A phenylalanine sits on a helical stretch of the competence protein ComFB from Piscirickettsiaceae, with an isoleucine and a serine close by and histidines and charged residues farther out. That surface was the site for a nanobody, which a script altered one mutant at a time. Each mutant was built on the best design so far, the baseline, and compared with it. All structures and binding effects here are model predictions, and experiments might show something different.

Target sequence: MSDLESVHNFYEKKVFDEINDNYLKSGLTENQLADMACIALNRIPPKYIRYDIDMSFYMSGQEHHEVEERVKQAVKKAYKKIKKLDDVEE

Starting nanobody: QVQLAESGGGLVQAGGSLRLSCAASGRGVSPLAMGWFRQAPGKERDFVAGIEIKSGSTYYADSVKGRFTITRDNYKNTLYLQMDSLKPEDTAVYYCKGLYRNLVTGEIFNVWGQGTLVTVSS

The two are predicted to dock like this:
Amino acid sequence: MSDLESVHNFYEKKVFDEINDNYLKSGLTENQLADMACIALNRIPPKYIRYDIDMSFYMSGQEHHEVEERVKQAVKKAYKKIKKLDDVEE
Amino acid sequence: QVQLAESGGGLVQAGGSLRLSCAASGRGVSPLAMGWFRQAPGKERDFVAGIEIKSGSTYYADSVKGRFTITRDNYKNTLYLQMDSLKPEDTAVYYCKGLYRNLVTGEIFNVWGQGTLVTVSS
């Protein structure tokens, strides 16, 4: 197996989890939720890693909090942008 | 307030097996991830195995894959490490570590256990 296949952006799963946990009942379509994820990820500087659990165990509690806030704010801003575009198109 | 208490360490011959236990106690907290680390004399504390609580996904250091198995009993709040085919290089103090969320404040924090000594003789 190529070790390169394990490389990913640390924030992908976190953005997807935030959207799934807090925005599925927002009234947005699946395409709009995917667009929201793209917008949120483009607002966060990528952090490329191989294994999520390594980051989880080596980050401090403060670092964990900062990551959660960064994801939450990026997703919130992405949602507002999607809602603004949705209102204009209709 | 979370406390982690390891047990099950001891002296074992190469090729033998041990099972480590880590009992967690504390109120108002939820585990996010738990794992085992080990520290041989004069060396840094190294990752051995971990489990992500929500998904159940398990992870192992290359040096222990196929020999060690991490499990967790949700009802007893106890993390286990089954160590088979033990080698002298597995000799270390083994530490339990937990990543927790305080359910009142939302704060995320790490907790270490006190460690348990495993000695593998040839």
């Amino acid at each position: 197996m190529s070790d390169l296949e394990s490389v990913h952006n640390f924030y992908e799963k976190k953005v997807f989890d935030e959207i799934n946990d807090n925005y599925l009942k927002s009234g947005l379509t699946e395409n709009q939720l995917a667009d929201m994820a793209c917008i949120a990820l483009n607002r966060i500087p990528p952090k490329y890693i191989r294994y999520d659990i390594d980051m989880s165990f080596y980050m401090s509690g403060q670092e964990h909090h900062e990551v959660e806030e960064r994801v939450k704010q990026a997703v919130k801003k992405a949602y507002k942008k999607i809602k603004k575009l949705d209102d204009v198109e209709e | 307030q979370v406390q982690l208490a390891e047990s099950g360490g001891g002296l074992v011959q190469a090729g033998g097996s041990l099972r480590l236990s880590c009992a967690a106690s504390g109120r108002g907290v939820s585990p996010l991830a738990m794992g085992w680390f080990r520290q041989a004399p004069g060396k840094e504390r190294d990752f051995v195995a971990g489990i992500e609580i929500k998904s159940g996904s398990t992870y192992y250091a290359d040096s222990v894959k196929g020999r060690f198995t991490i499990t967790r009993d949700n009802y007893k709040n106890t993390l286990y490490l089954q160590m088979d085919s033990l080698k002298p290089e597995d000799t270390a103090v083994y530490y339990c570590k937990g990543l927790y969320r305080n359910l009142v404040t939302g704060e995320i924090f790490n907790v270490w256990g006190q460690g348990t000594l495993v000695t593998v003789s040839s």

The first swap, Arg101→Asn in the binder's CDR3 loop, was predicted to weaken binding. It traded a long, positive side chain for a short, neutral one. Neither the starting design nor the mutant could be placed reliably on the target, so no contact explained the result.

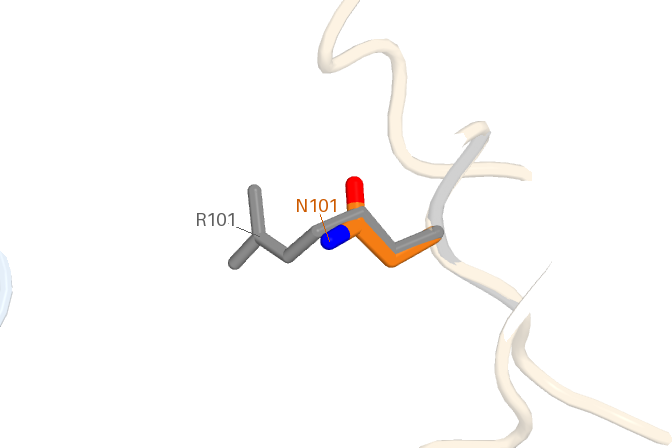
Arg101→Asn, with the old binder laid onto the new pose: the old side chain is gray and the new one orange, and target residues, blue in close-ups, are too distant to appear. Each close-up shows one of several predicted models, with close polar atoms joined by dashes; the discussion ignores those that don't recur across predictions.

Arg101→Ala was also expected to reduce affinity. Trimming the side chain to a methyl group left the binding mode just as uncertain, and the arginine stayed.

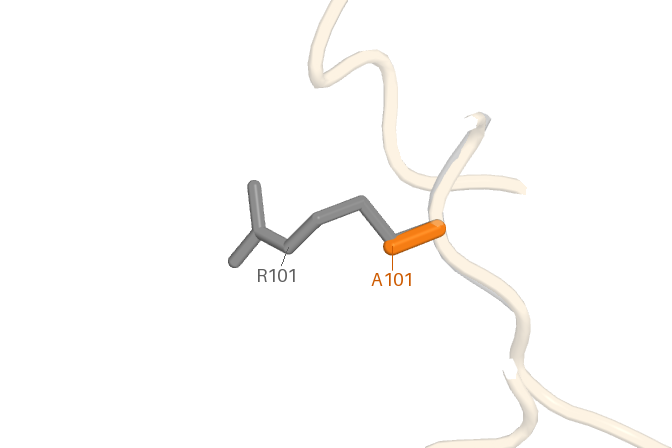
Arg101→Ala, with the old binder overlaid on the new pose and no target residue in range.

With Arg101→Ala + Phe109→Leu, predicted affinity fell. Removing a CDR3 aromatic ring along with the charge still gave no dependable complex to interpret, so the starting design remained the baseline.

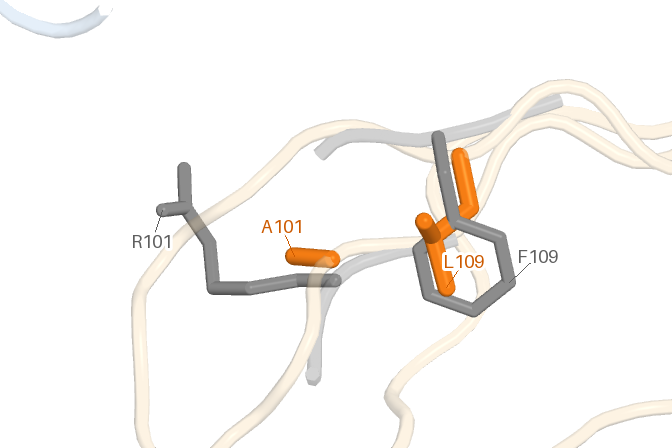
Arg101→Ala + Phe109→Leu, with the old binder overlaid on the new pose and no target residue near enough to draw.

Ile108→Phe, also in CDR3, was predicted to strengthen binding. The nanobody now took up a well-defined position, with the new ring lying against the target's Gly61, His64, His65 and Glu68. A glycine leaves a shallow hollow on a helix, and a flat ring probably covered it better than branched isoleucine could. This mutant became the baseline.

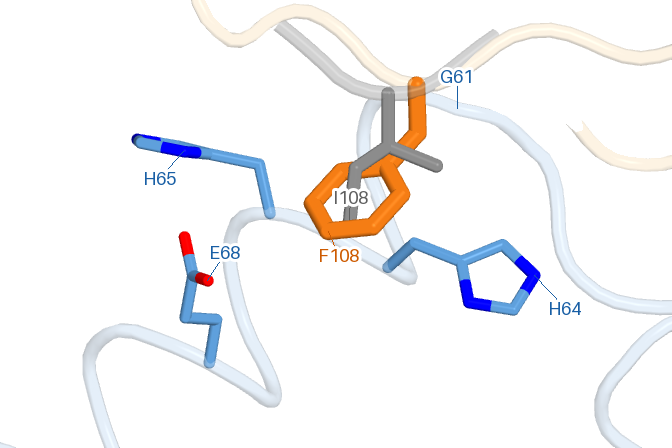
Ile108→Phe beside target residues Gly61, His64, His65 and Glu68.

Predicted affinity fell sharply with Gly50→Phe in CDR2. The glycine had only grazed the target's Ile53 and Phe57, and with a ring in its place the complex became uncertain. Those neighbors are hydrophobic, but there was probably no room beside them for so much bulk. The swap was discarded.

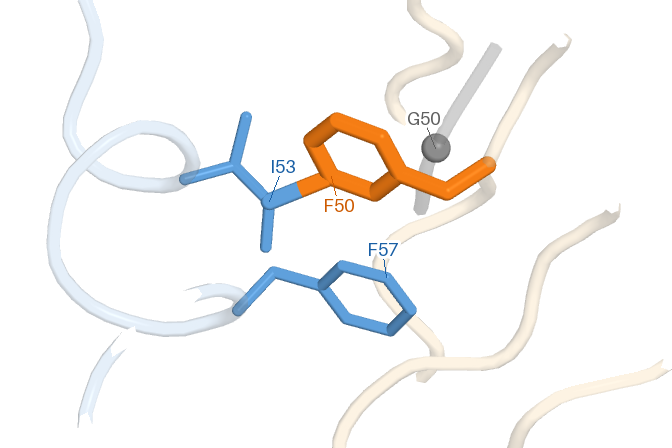
Gly50→Phe with the target's Ile53 and Phe57.

Asn110→His in CDR3 was expected to enhance affinity. The asparagine had hydrogen-bonded to the backbone of target Met59, whereas the histidine bonded to the backbone of target Ser56 and rested against Phe57. The gain plausibly came from imidazole's ability to serve as both a hydrogen-bonding group and a flat packing surface. His110 was carried forward.

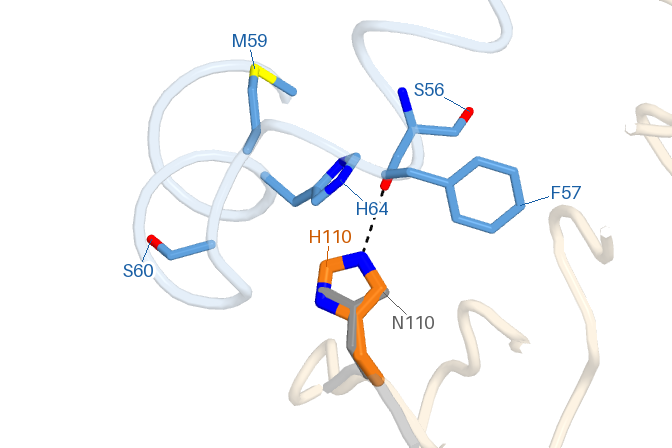
Asn110→His among target residues Ser56, Phe57, Met59, Ser60 and His64.

For the CDR3 pair Arg101→Lys + Val104→Ser, predicted affinity rose. Lysine kept the salt bridge that arginine made with target Glu68 in the baseline, and position 104 had no lasting contact with the target before or after. The contacts therefore did not explain the gain, and neither swap could be credited alone. Both entered the baseline.

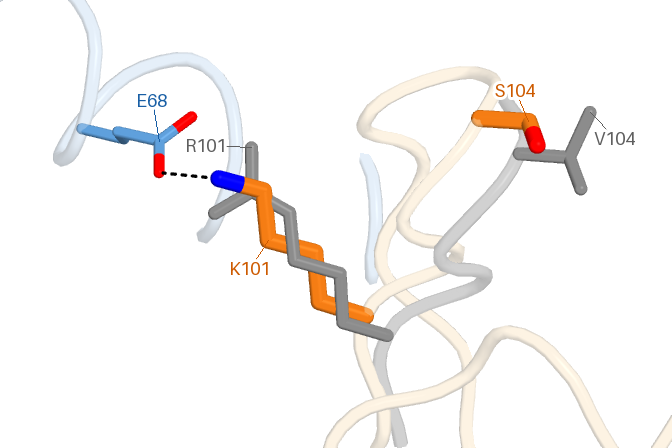
Arg101→Lys + Val104→Ser, shown with target Glu68.

Glu52→Trp in CDR2 was predicted to weaken binding greatly. The glutamate had lain against target Ile53 and hydrogen-bonded to Ser56, while the mutant had no trustworthy placement. Tryptophan is much larger and lacks the carboxylate oxygens, so it likely spoiled both the fit and the bond. Glu52 stayed.

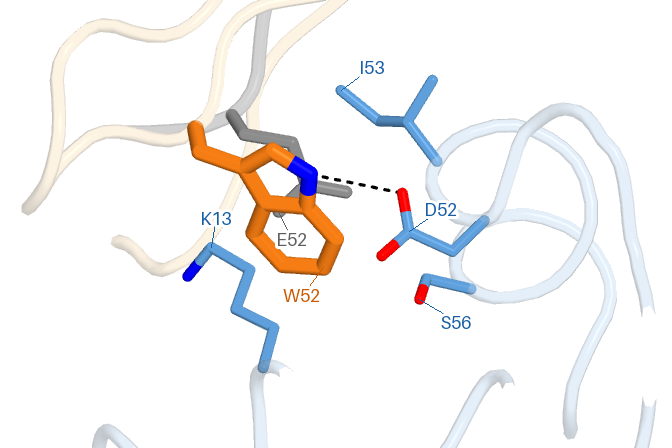
Glu52→Trp near the target's Lys13, Asp52, Ile53 and Ser56.

His110→Asp was expected to reduce affinity by a wide margin. The bond to target Ser56 and the packing against Phe57 both disappeared, and the aspartate found no stable partner instead. A short, negative side chain seemed a poor match for an aromatic face and backbone carbonyls, so the baseline kept its histidine.

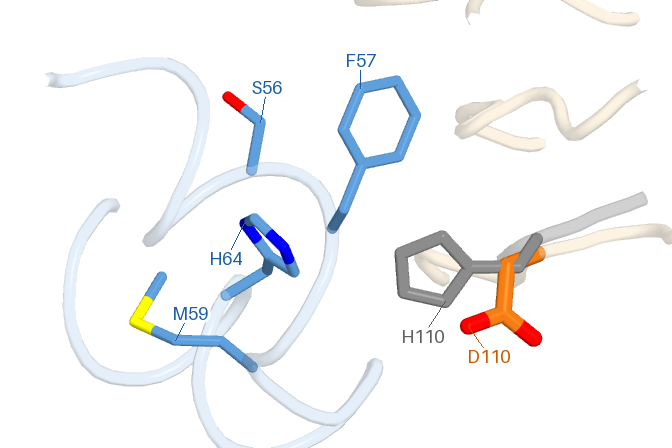
His110→Asp with target residues Ser56, Phe57, Met59 and His64.

With Gly50→Leu + Tyr59→Phe, both in CDR2, predicted affinity fell steeply. Leucine pressed against the target's Ile53, Ser56 and Phe57, where glycine had merely brushed Ile53. Binder position 59, now without its hydroxyl, gave up packing on target Tyr51 and Ile53 and only skimmed Asp52. Binder His110 also moved its backbone hydrogen bond from target Ser56 to Met59. The leucine may have wedged the interface out of register, though its effect could not be separated from the other swap. Neither was kept.

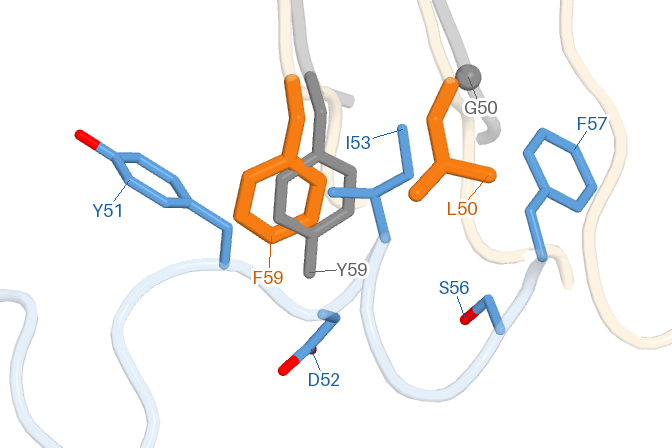
Gly50→Leu + Tyr59→Phe facing target residues Tyr51, Asp52, Ile53, Ser56 and Phe57.

Lys101→Ala was predicted to weaken binding severely. Alanine lost the salt bridge to target Glu68 and made no persistent contact of its own. As a lone swap, it gave good reason to think that a long, positive side chain mattered here, and the lysine was retained.

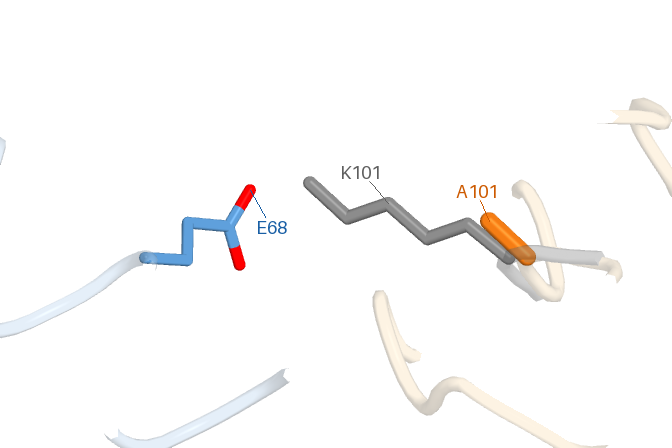
Lys101→Ala opposite target Glu68.

Gly50→Ile + Leu99→Gln was expected to reduce affinity substantially. In the baseline, Gly50 lightly touched target Ile53, and Leu99 in CDR3 nestled against target Ser56 and His64. The mutant could not be positioned with confidence and was dropped. Crowding at position 50 would fit the earlier mutants there, but making position 99 polar may also have hurt.

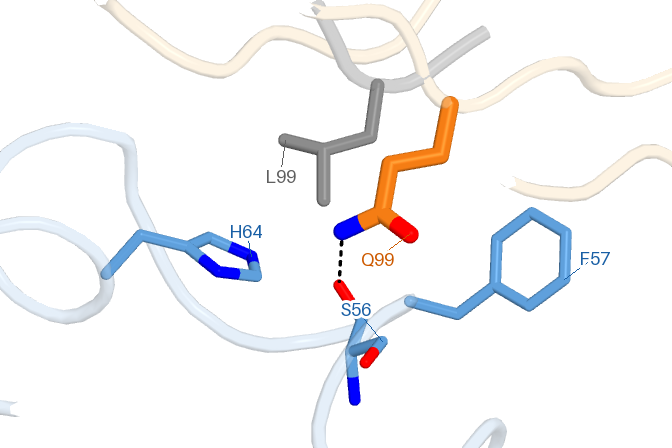
The Leu99→Gln swap with the target's Ser56, Phe57 and His64.

Ser55→Asp in CDR2 was predicted to strengthen binding. Serine had made only glancing contact with target Lys13, and aspartate turned that into a salt bridge. The likely benefit was a complementary charge delivered with little extra bulk. Asp55 joined the baseline.

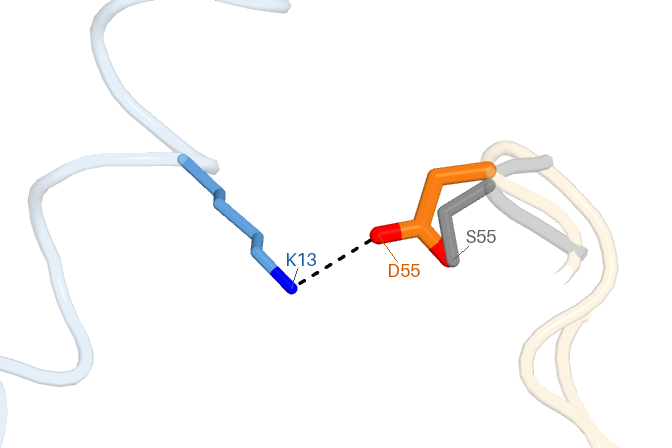
Ser55→Asp next to target Lys13.

Predicted affinity fell far with Gly35→Leu + Lys101→Arg. Gly35 in CDR1 had sat just within reach of target Phe57, and Lys101 had paired with target Glu68, but the mutant yielded no reliable complex. Arginine had formed that same salt bridge in earlier baselines, which made crowding by leucine the likelier cause, although it was never tested alone. Both swaps were set aside.

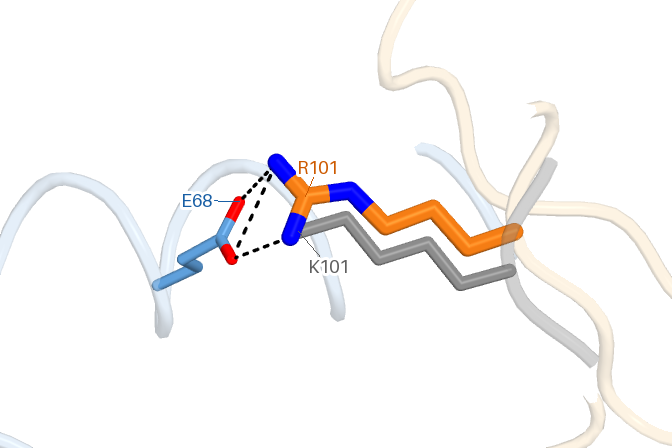
The Lys101→Arg swap alongside target Glu68.

Leu99→Pro was expected to reduce affinity. Proline still touched target Ser56 but exchanged His64 for Phe57. Elsewhere, binder Leu32 met target His64, binder Ala33 met target Phe57, and binder His110 switched its backbone hydrogen bond from target Ser56 to Met59. Proline's rigid ring may have reshaped CDR3 at a cost the new contacts could not repay. Leucine remained.

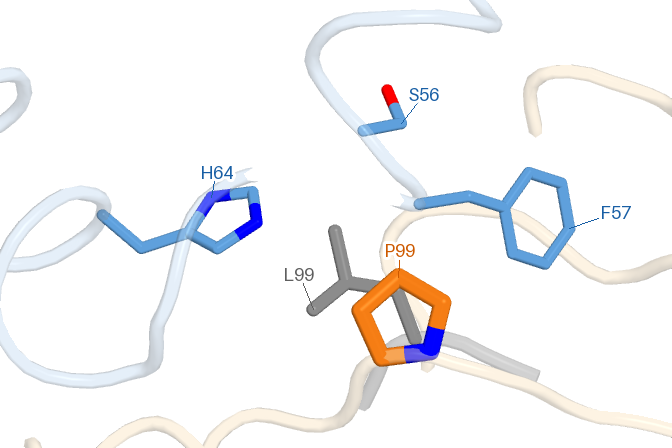
Leu99→Pro among target residues Ser56, Phe57 and His64.

Phe108→Asn + His110→Val was predicted to weaken binding drastically. It removed both the ring that covered the target helix from Gly61 to Glu68 and the ring that engaged target Ser56 and Phe57, and no convincing binding mode survived. The loss agreed with the earlier gains at these positions, though each swap's share was unknown. The baseline stood.

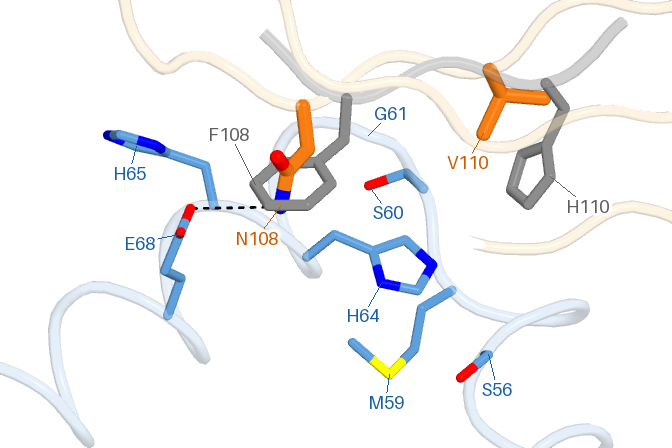
Phe108→Asn + His110→Val with target residues including Ser56, Gly61, His64, His65 and Glu68.

Tyr59→Arg left predicted affinity about the same. Arginine preserved the tyrosine's packing against target Tyr51 and Ile53, and added packing and a salt bridge with target Asp54. However, binder Asp55 came close to the like-charged target Asp52, and binder Phe47 lost its contact with target Ile53. These effects may have cancelled out, and the tyrosine was kept.

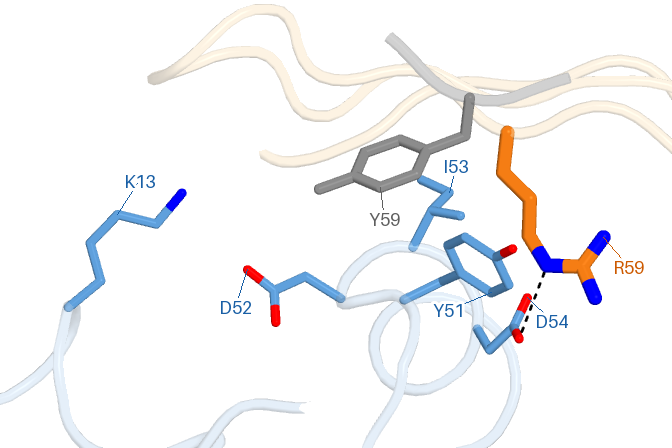
Tyr59→Arg with the target's Lys13, Tyr51, Asp52, Ile53 and Asp54.

With Glu107→Asp in CDR3, predicted affinity was essentially unchanged. Neither side chain engaged the target consistently, so shortening it while keeping the charge presumably mattered little. The swap was not adopted.

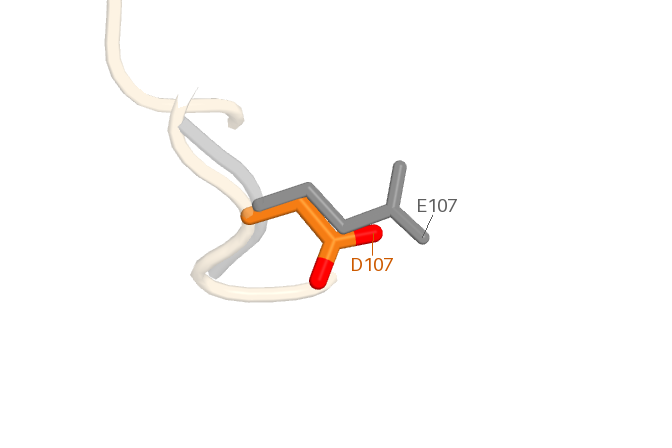
Glu107→Asp, with no target residue close enough to show.

The best design overall carried Ser55→Asp + Arg101→Lys + Val104→Ser + Ile108→Phe + Asn110→His. Together these swaps were expected to enhance affinity greatly over the starting nanobody, and the interface was modelled with confidence.

Final nanobody: QVQLAESGGGLVQAGGSLRLSCAASGRGVSPLAMGWFRQAPGKERDFVAGIEIKDGSTYYADSVKGRFTITRDNYKNTLYLQMDSLKPEDTAVYYCKGLYKNLSTGEFFHVWGQGTLVTVSS

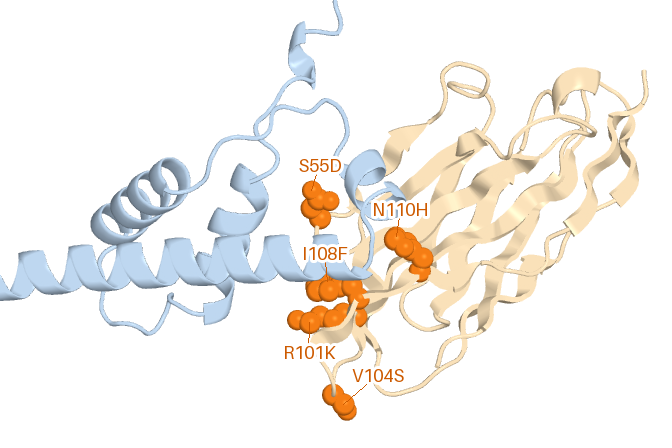
The whole final complex, with the target in pale blue, the binder in pale orange and the side chains that differ from the start as orange spheres.

For this target, the predictions favored a binder with rings at two CDR3 positions: phenylalanine at 108, over the target's Gly61, His64, His65 and Glu68, and histidine at 110, bonding to the backbone of target Ser56 while leaning on Phe57. The binder's Phe37, Phe47 and Lys97 also gathered around that phenylalanine, though they were never varied. Binder Leu99 supplied nonpolar packing against target Ser56 and His64, binder Glu52 hydrogen-bonded to target Ser56, and either tyrosine or arginine at position 59 covered target Tyr51 and Ile53. At the ends of the site, the predictions favored complementary charges, with lysine at 101 for target Glu68 and aspartate at 55 for target Lys13.

They disfavored losing either CDR3 ring or the charge at 101, putting proline at 99, and putting tryptophan at 52. Every mutant that enlarged binder Gly50 or Gly35 also lost much predicted affinity, although only Gly50→Phe was tested alone. Where the binder lay closest to the target's Ile53 and Phe57, the predictions favored leaving those side chains room.